# Antibody mutations against translation initiation factor 1A 2

The target is translation initiation factor 1A 2: MSEESGRRNLRMPSDDEMFAVVVEHNGGNHVRVRCQDGENRMGRIPGRMKYRTWINEGDVVLVEPWAWQDEKANIEWRYSEQDAEQLRTEGHIK

The starting antibody Fv, with each chain numbered sequentially: VH: QVQLVQSGAEVKKPGASVKVSCKAFGYTFKKTSSHWVRQAPGQGLEWVGWINPESGWTRYAQKFQGRVTMTRDTSISTAYMELSRLRSDDTAVYYCARYNPSTWTPDISWGQGTMVTVSS VL: DIQMTQSPSSVSASVGDRVTIACQASQYLSVTLNWYQQRPGKAPQLLIYAEDNLQSGVPSRFSGSGSGTDFTLTINSLQPEDFATYYCQQTISYPITFGGGTKLEIK

This is the structural model for those sequences.
Amino acid sequence: MSEESGRRNLRMPSDDEMFAVVVEHNGGNHVRVRCQDGENRMGRIPGRMKYRTWINEGDVVLVEPWAWQDEKANIEWRYSEQDAEQLRTEGHIK
Amino acid sequence: QVQLVQSGAEVKKPGASVKVSCKAFGYTFKKTSSHWVRQAPGQGLEWVGWINPESGWTRYAQKFQGRVTMTRDTSISTAYMELSRLRSDDTAVYYCARYNPSTWTPDISWGQGTMVTVSS
Amino acid sequence: DIQMTQSPSSVSASVGDRVTIACQASQYLSVTLNWYQQRPGKAPQLLIYAEDNLQSGVPSRFSGSGSGTDFTLTINSLQPEDFATYYCQQTISYPITFGGGTKLEIK
Repeated sequence: MSEESGRRNLRMPSDDEMFAVVVEHNGGNHVRVRCQDGENRMGRIPGRMKYRTWINEGDVVLVEPWAWQDEKANIEWRYSEQDAEQLRTEGHIK
Repeated sequence: QVQLVQSGAEVKKPGASVKVSCKAFGYTFKKTSSHWVRQAPGQGLEWVGWINPESGWTRYAQKFQGRVTMTRDTSISTAYMELSRLRSDDTAVYYCARYNPSTWTPDISWGQGTMVTVSS
Repeated sequence: DIQMTQSPSSVSASVGDRVTIACQASQYLSVTLNWYQQRPGKAPQLLIYAEDNLQSGVPSRFSGSGSGTDFTLTINSLQPEDFATYYCQQTISYPITFGGGTKLEIK
């Protein structure tokens, strides 16, 4: 087994997703995020992530803004510090 | 609490255009997107599109692309929807809707609706 | 586009009855479904947000349930003011789509 074959491609945003940075944890399943489009949004941590993925201030995440309430978004993915640095090195985020 | 007041009913001939206004009263007009939803007589709700009042950014349902333009005038807290090349199946009540300033619980306001009748 | 299929299209019921309305999404929804009540000649009013949360001021006889693609609105012990049309709405993906509606009529 190769670590590279099991390790991964970096998850990239789908058409309706974008990169964001967690700027504040608001308790419970909510965070405030600064999104790559320049908007601040209230991010919701979905149940599938809530107890399996610890979201911290400064984390790079993928978000999907809500079409009906564009000021809100679901958190779809959290990058490790290593993966976030790889994204920066490859020029996908600053 | 935000109250949305729309312009009055309109009767139009096929091929004309109509521009409906939606004035917001209350707190921050700029903070949340304005949606437009229509309802033909006796039928269901159909999303037309939205505009972000701060940025002017818009998104339209595909069936209206090329015929609808949404704009706003933030100085008078008013959003607009203009629909061109009208046809009889555009006859509907057109609603504006917007969420009030950010909360985790929805606080949505709907306008009273504007009847647009397209008849030859 | 996410199709929202609502059933039944109409239902006749009496005051005191229990009514269940179904809404099915053509794709998996990530917990972003609303229910609206619309009285004749009025704009829609939000009843239930995020599948099962009652909007402020909505009586507890209304409840929402479901996940993924299958969602249900239940009204226990119908009251005269509940005779209206009900719509589900998915809120996450463009274009925003509504169910076709369920008209609840007095028997």

All structures and binding outcomes here come from computed predictions of the interface, not from measurement.

## Mutant 1

The heavy T103G, light Y94L variant shows far poorer predicted binding than the start, our first reference. Originally, heavy T103 makes a backbone hydrogen bond to target K72, and light Y94 rests on target A67. The mutant cannot be placed reliably, so the cause is unclear.

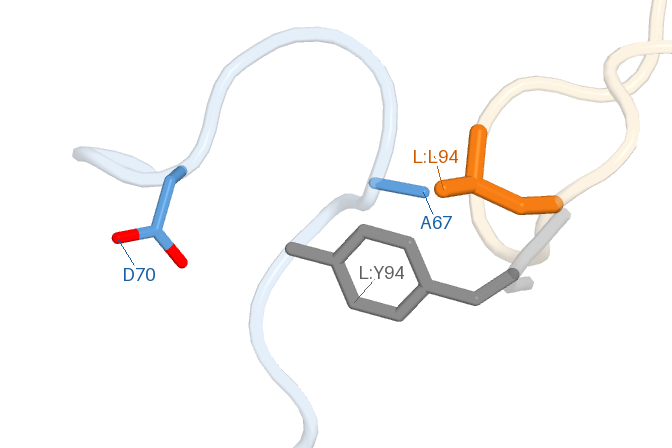
Light Y94L near target A67 and D70, with the old side chain gray, the new one orange and target residues blue. The close-ups each come from a single predicted structure, whose polar contacts are dashed; some don't hold up in repeat predictions, and the text doesn't count them.

## Mutant 2

Heavy A97M with heavy I108W greatly weakens predicted binding. Both original residues lie against target W68. No dependable pose emerges, but both replacements are bulkier and may crowd the space that this tryptophan occupies.

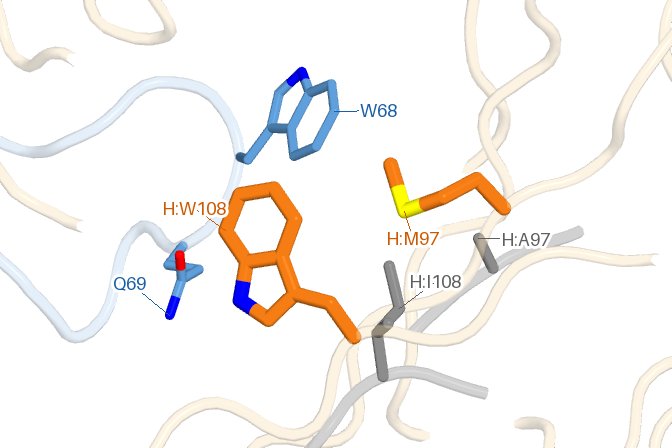
Heavy A97M and I108W with target W68 and Q69.

## Mutant 3

For heavy H35N with light Y94V, the predicted verdict is much worse binding. Heavy H35 touches target W68 and hydrogen-bonds to its backbone, while light Y94 meets target A67. Smaller side chains may fall short of this loop, though the mutant's placement is uncertain.

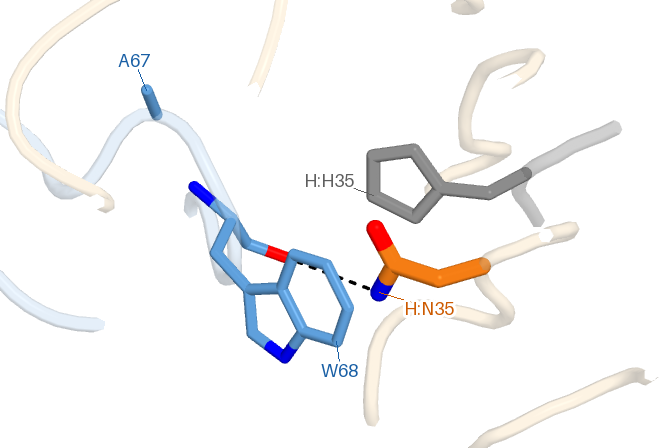
Heavy H35N with target A67 and W68.

## Mutant 4

Our model suggests that heavy Y99K with heavy T105E hinders recognition of the target. Heavy Y99 hydrogen-bonds to target W68 and leans on W68 and Q69, whereas heavy T105 only grazes target K72. Losing the ring could matter, but there is no trustworthy pose to show it.

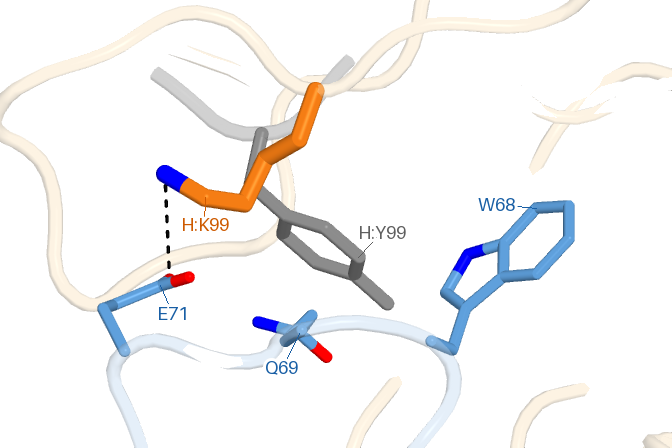
Heavy Y99K with target W68, Q69 and E71.

## Mutant 5

Heavy Y99H with light S30D is computed to bind more tightly, and this mutant becomes the reference. The histidine keeps the tyrosine's contacts and adds a hydrogen bond to the backbone of target W68. Light position 30 trades a hydrogen bond to target N74 for a salt bridge with target R44. A carboxylate suits arginine's positive charge, although either mutation could supply the gain.

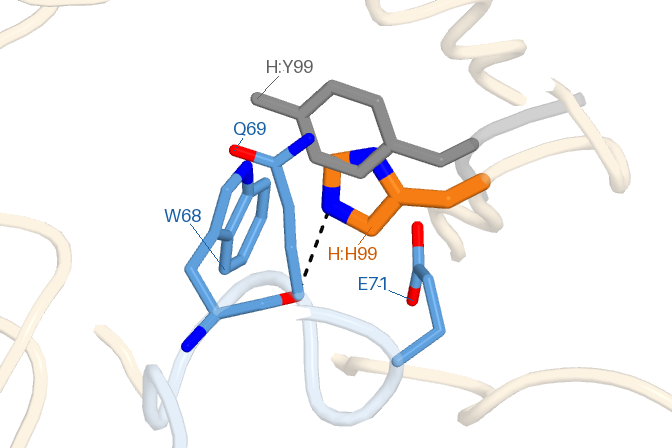
Heavy Y99H with target W68, Q69 and E71.

## Mutant 6

The heavy A97S, light Y94D variant shows much poorer predicted binding. In the reference, heavy A97 touches target W68 and light Y94 touches target A67. The new contacts are uncertain, but polar groups shed water reluctantly and may suit these largely nonpolar partners badly.

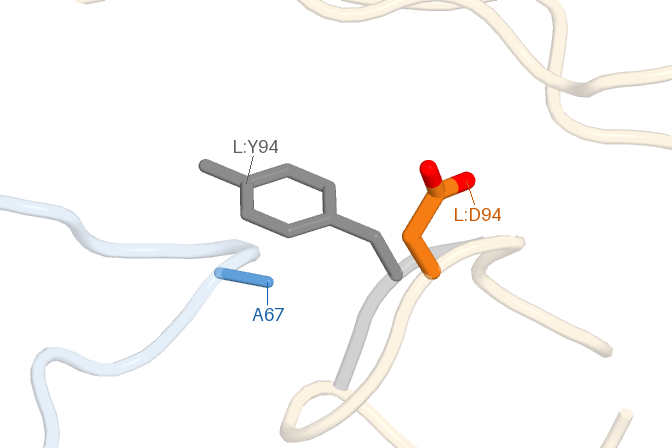
Light Y94D near target A67, with the mutant laid onto the reference pose.

## Mutant 7

Heavy W104D with light D30S weakens modelled binding. Heavy position 104 keeps its backbone hydrogen bond to target K72 but loses its packing against target H30, M42 and K72. The light serine offers target R44 a backbone hydrogen bond instead of a salt bridge, and heavy A97 parts from target W68. Lost packing and lost charge pairing may both contribute.

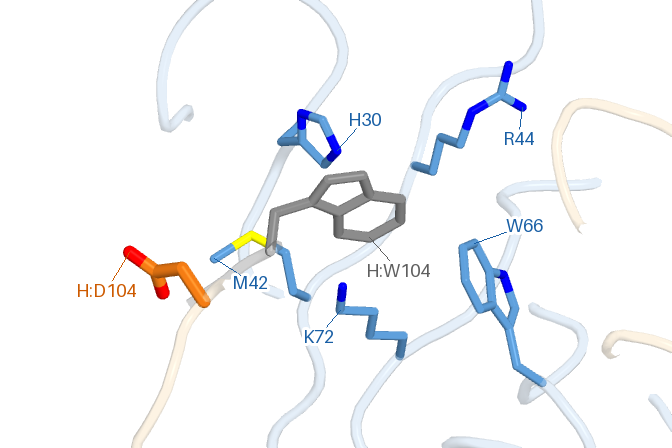
Heavy W104D with target H30, M42, R44, W66 and K72.

## Mutant 8

For light D30G with light T32V, the predicted verdict is worse binding. Glycine gives up the salt bridge to target R44, while valine still touches target W66. Light V31 loses target R44 and W66, and light I92 also loses W66, suggesting that the whole patch loosens.

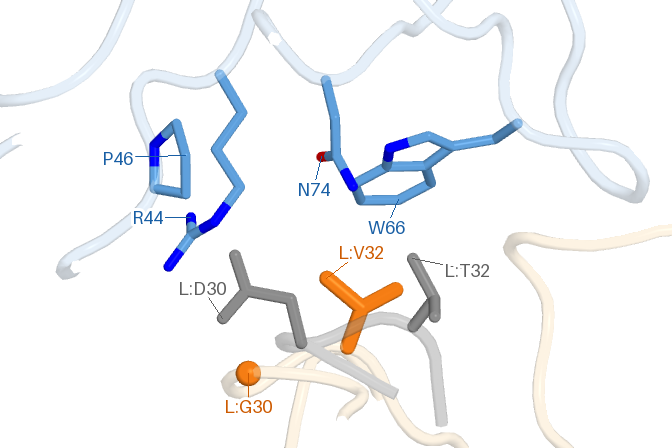
Light D30G and T32V with target R44, P46, W66 and N74.

## Mutant 9

Our model suggests that light I92K with light I96F severely hinders recognition. Light I92 lies against target E64 and W66 and pairs backbones with A67. Light I96 contacts target A67 and W68. Added charge or bulk may disturb this fit, but the complex cannot be modelled with confidence.

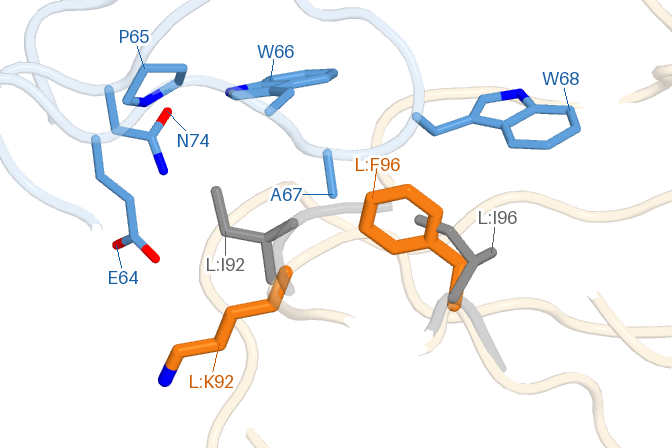
Light I92K and I96F laid onto the reference pose, near target E64, W66, A67 and W68.

## Mutant 10

Light T91V with light I96L is computed to bind far more weakly. Light T91 pairs backbones with target A67 and W68, and both original side chains touch W68. The mutant has no reliable pose. Since both mutations roughly preserve size, exact shape or the threonine hydroxyl may matter here.

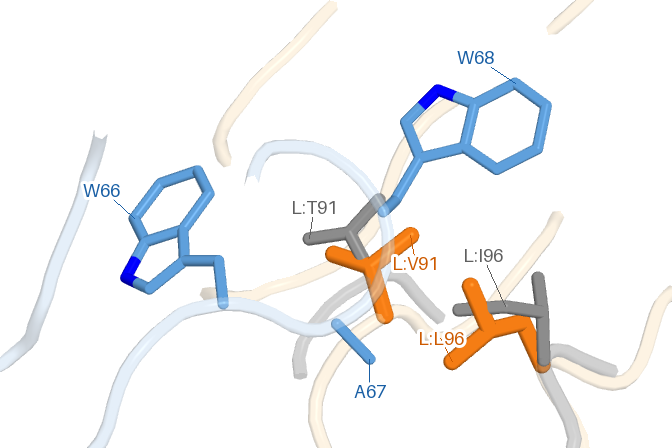
Light T91V and I96L laid onto the reference pose, near target W66, A67 and W68.

## Mutant 11

The light T91M, light S93K variant shows better predicted binding and becomes the reference. Methionine retains the backbone hydrogen bonds and the contact with target W68, and also reaches target W66, so the hydroxyl is not indispensable. Where serine only brushes target E64 and A67, lysine lies against E64 and forms a salt bridge. Either gain could explain the result.

Nearby, light D30 gains a hydrogen bond to the backbone of target G47, light T32 meets target R44, and light A50 meets target W66. Light V31 loses target R44 and W66, and light I92 loses target E64.

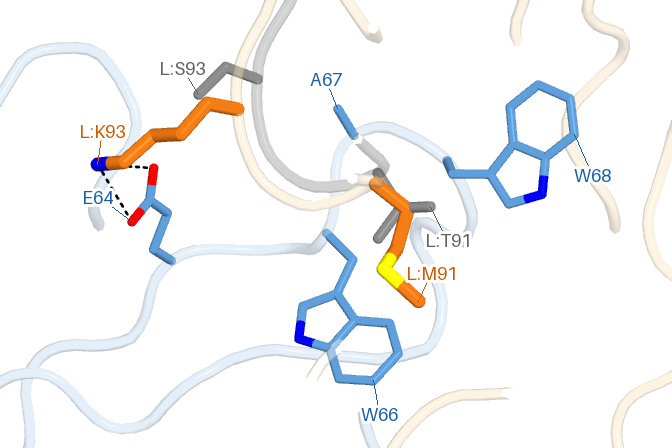
Light T91M and S93K with target E64, W66, A67 and W68.

## Mutant 12

Heavy W50Y with light D30F sharply weakens predicted binding. In the reference, heavy W50 rests on target D70, and light D30 engages target R44 and G47. The new pose is uncertain, but a phenylalanine side chain can supply neither the salt bridge nor the hydrogen bond, which may explain part of the drop.

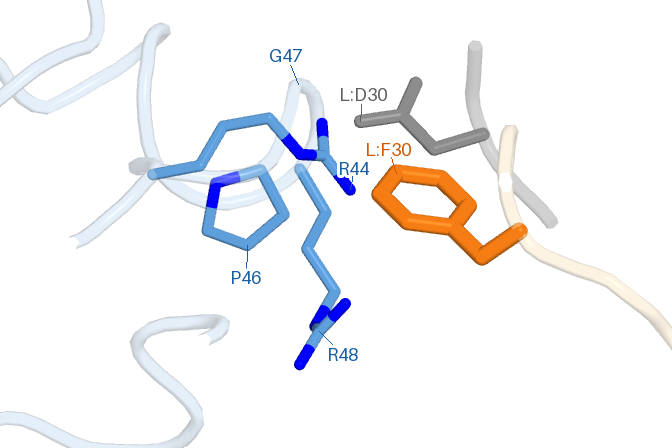
Light D30F with target R44, P46, G47 and R48.

## Mutant 13

For light E51I with light Q89M, the predicted verdict is much worse binding. Light E51 hydrogen-bonds to target N29 and forms a salt bridge with target R44, whereas isoleucine holds no stable contact. Light position 89 touches target W68 either way. Light V31 replaces light T32 against target R44, and light A50 loses target W66. The missing acid is a plausible cause, though it is not tested alone.

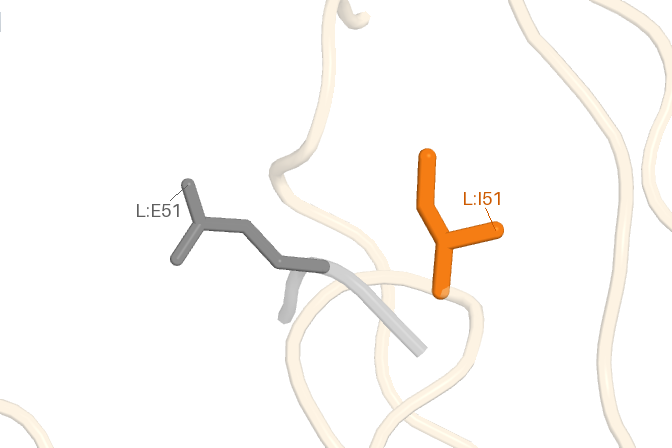
Light E51I, with the reference binder laid onto the new pose and no target residue near enough to draw.

## Mutant 14

Our model suggests that heavy W50F with heavy H99L strongly hinders recognition. Leucine settles against target W68 and Q69, whereas the histidine in this reference only skims target Q69 and E71. However, heavy position 50 loses target D70, heavy A97 and I108 lose target W68, and heavy R59 loses its salt bridge to target D16. These losses apparently outweigh the gains, including a salt bridge from light D30 to target R48.

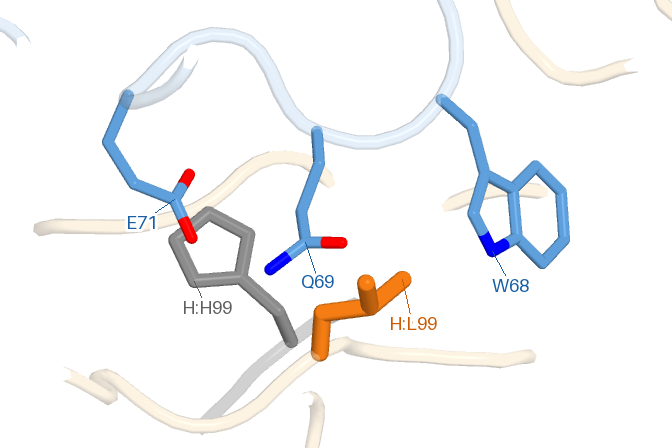
Heavy H99L with target W68, Q69 and E71.

## Mutant 15

Heavy N52H with heavy R59K is computed to bind more weakly. Heavy position 52 has no lasting target contact in either form. Lysine keeps the arginine's charge but scarcely reaches target D16, and heavy W50 loses target D70. The salt bridge may depend on arginine's longer reach and broader charged group.

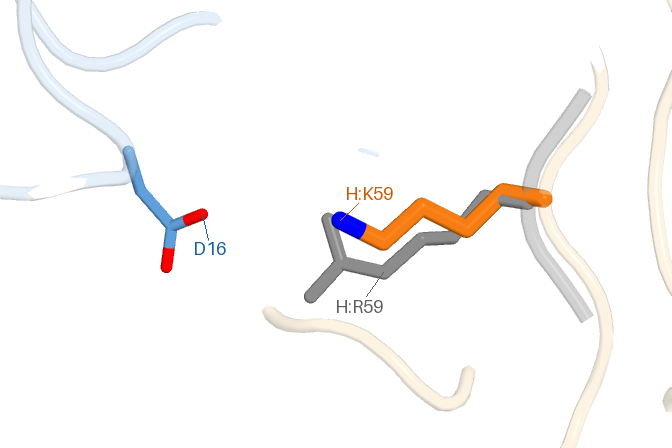
Heavy R59K with target D16.

## Mutant 16

The heavy H99Q, light M91T variant shows far poorer predicted binding. Glutamine hydrogen-bonds to target Q69 and E71, which histidine hardly contacts. Threonine keeps the backbone pairing and target W68 but loses target W66. Light T32 loses target R44, and light D30 exchanges its bond to target G47 for a salt bridge with target R48. The new polar contacts seem unable to offset the lost packing.

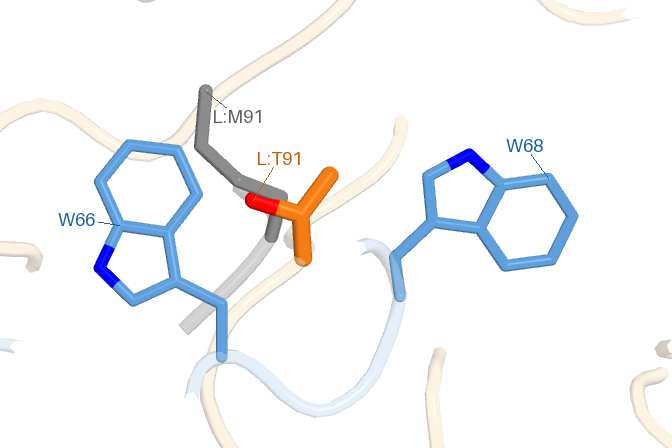
Light M91T with target W66 and W68.

## Mutant 17

Heavy W50K with light D30E has essentially no effect on predicted binding, so the reference stays. Lysine replaces packing against target D70 with a salt bridge and hydrogen-bonds to the backbone of target A67. Glutamate preserves the bonds to target R44 and G47 and adds contact with P46, while light Y94 meets target D16. These gains may be cancelled as light T32 and E51 lose packing against target R44 and light E51 loses its bond to target N29.

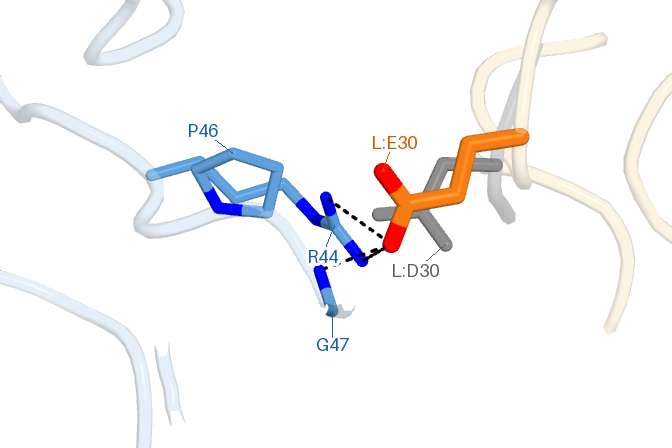
Light D30E with target R44, P46 and G47.

## What the target wants

Mutant 11 is the best design, carrying heavy Y99H and light S30D, T91M and S93K. Its predicted binding is far better than the start's, and its interface is modelled with moderate confidence.

Its sequence is: VH: QVQLVQSGAEVKKPGASVKVSCKAFGYTFKKTSSHWVRQAPGQGLEWVGWINPESGWTRYAQKFQGRVTMTRDTSISTAYMELSRLRSDDTAVYYCARHNPSTWTPDISWGQGTMVTVSS VL: DIQMTQSPSSVSASVGDRVTIACQASQYLDVTLNWYQQRPGKAPQLLIYAEDNLQSGVPSRFSGSGSGTDFTLTINSLQPEDFATYYCQQMIKYPITFGGGTKLEIK

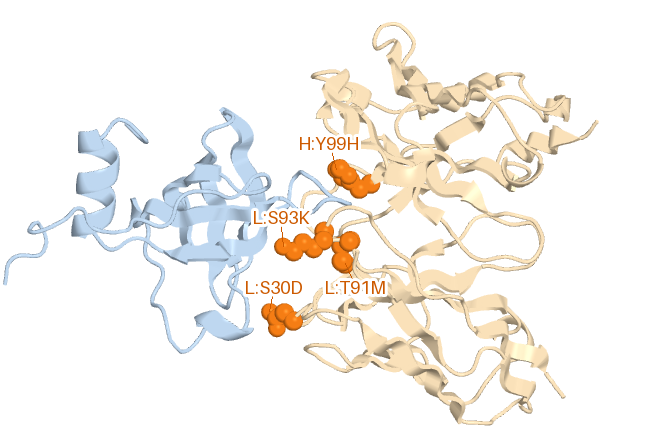
The final complex, with the target pale blue, the binder pale orange and side chains that differ from the start as orange spheres.

The predictions favor a close-fitting pocket around target W68, lined by heavy H35, V37, A97, I108 and W110 and light Y36, Q89, M91 and I96. Light M91 and I92 hold the same target loop through backbone hydrogen bonds and lay nonpolar side chains against target W66, while light Y94 covers target A67.

Around this core, they favor complementary charges: acids at light 30 and 51 for target R44, lysine at light 93 for target E64, and arginine at heavy 59 for target D16. Glutamate at light 30 is tolerated together with lysine at heavy 50.

Every mutant changes two residues, so preferences at single positions remain inferences. With that caution, the predictions argue against enlarging heavy 97 and 108, reshaping light I96, shrinking heavy H35 or light Y94, and removing the acids that face target R44.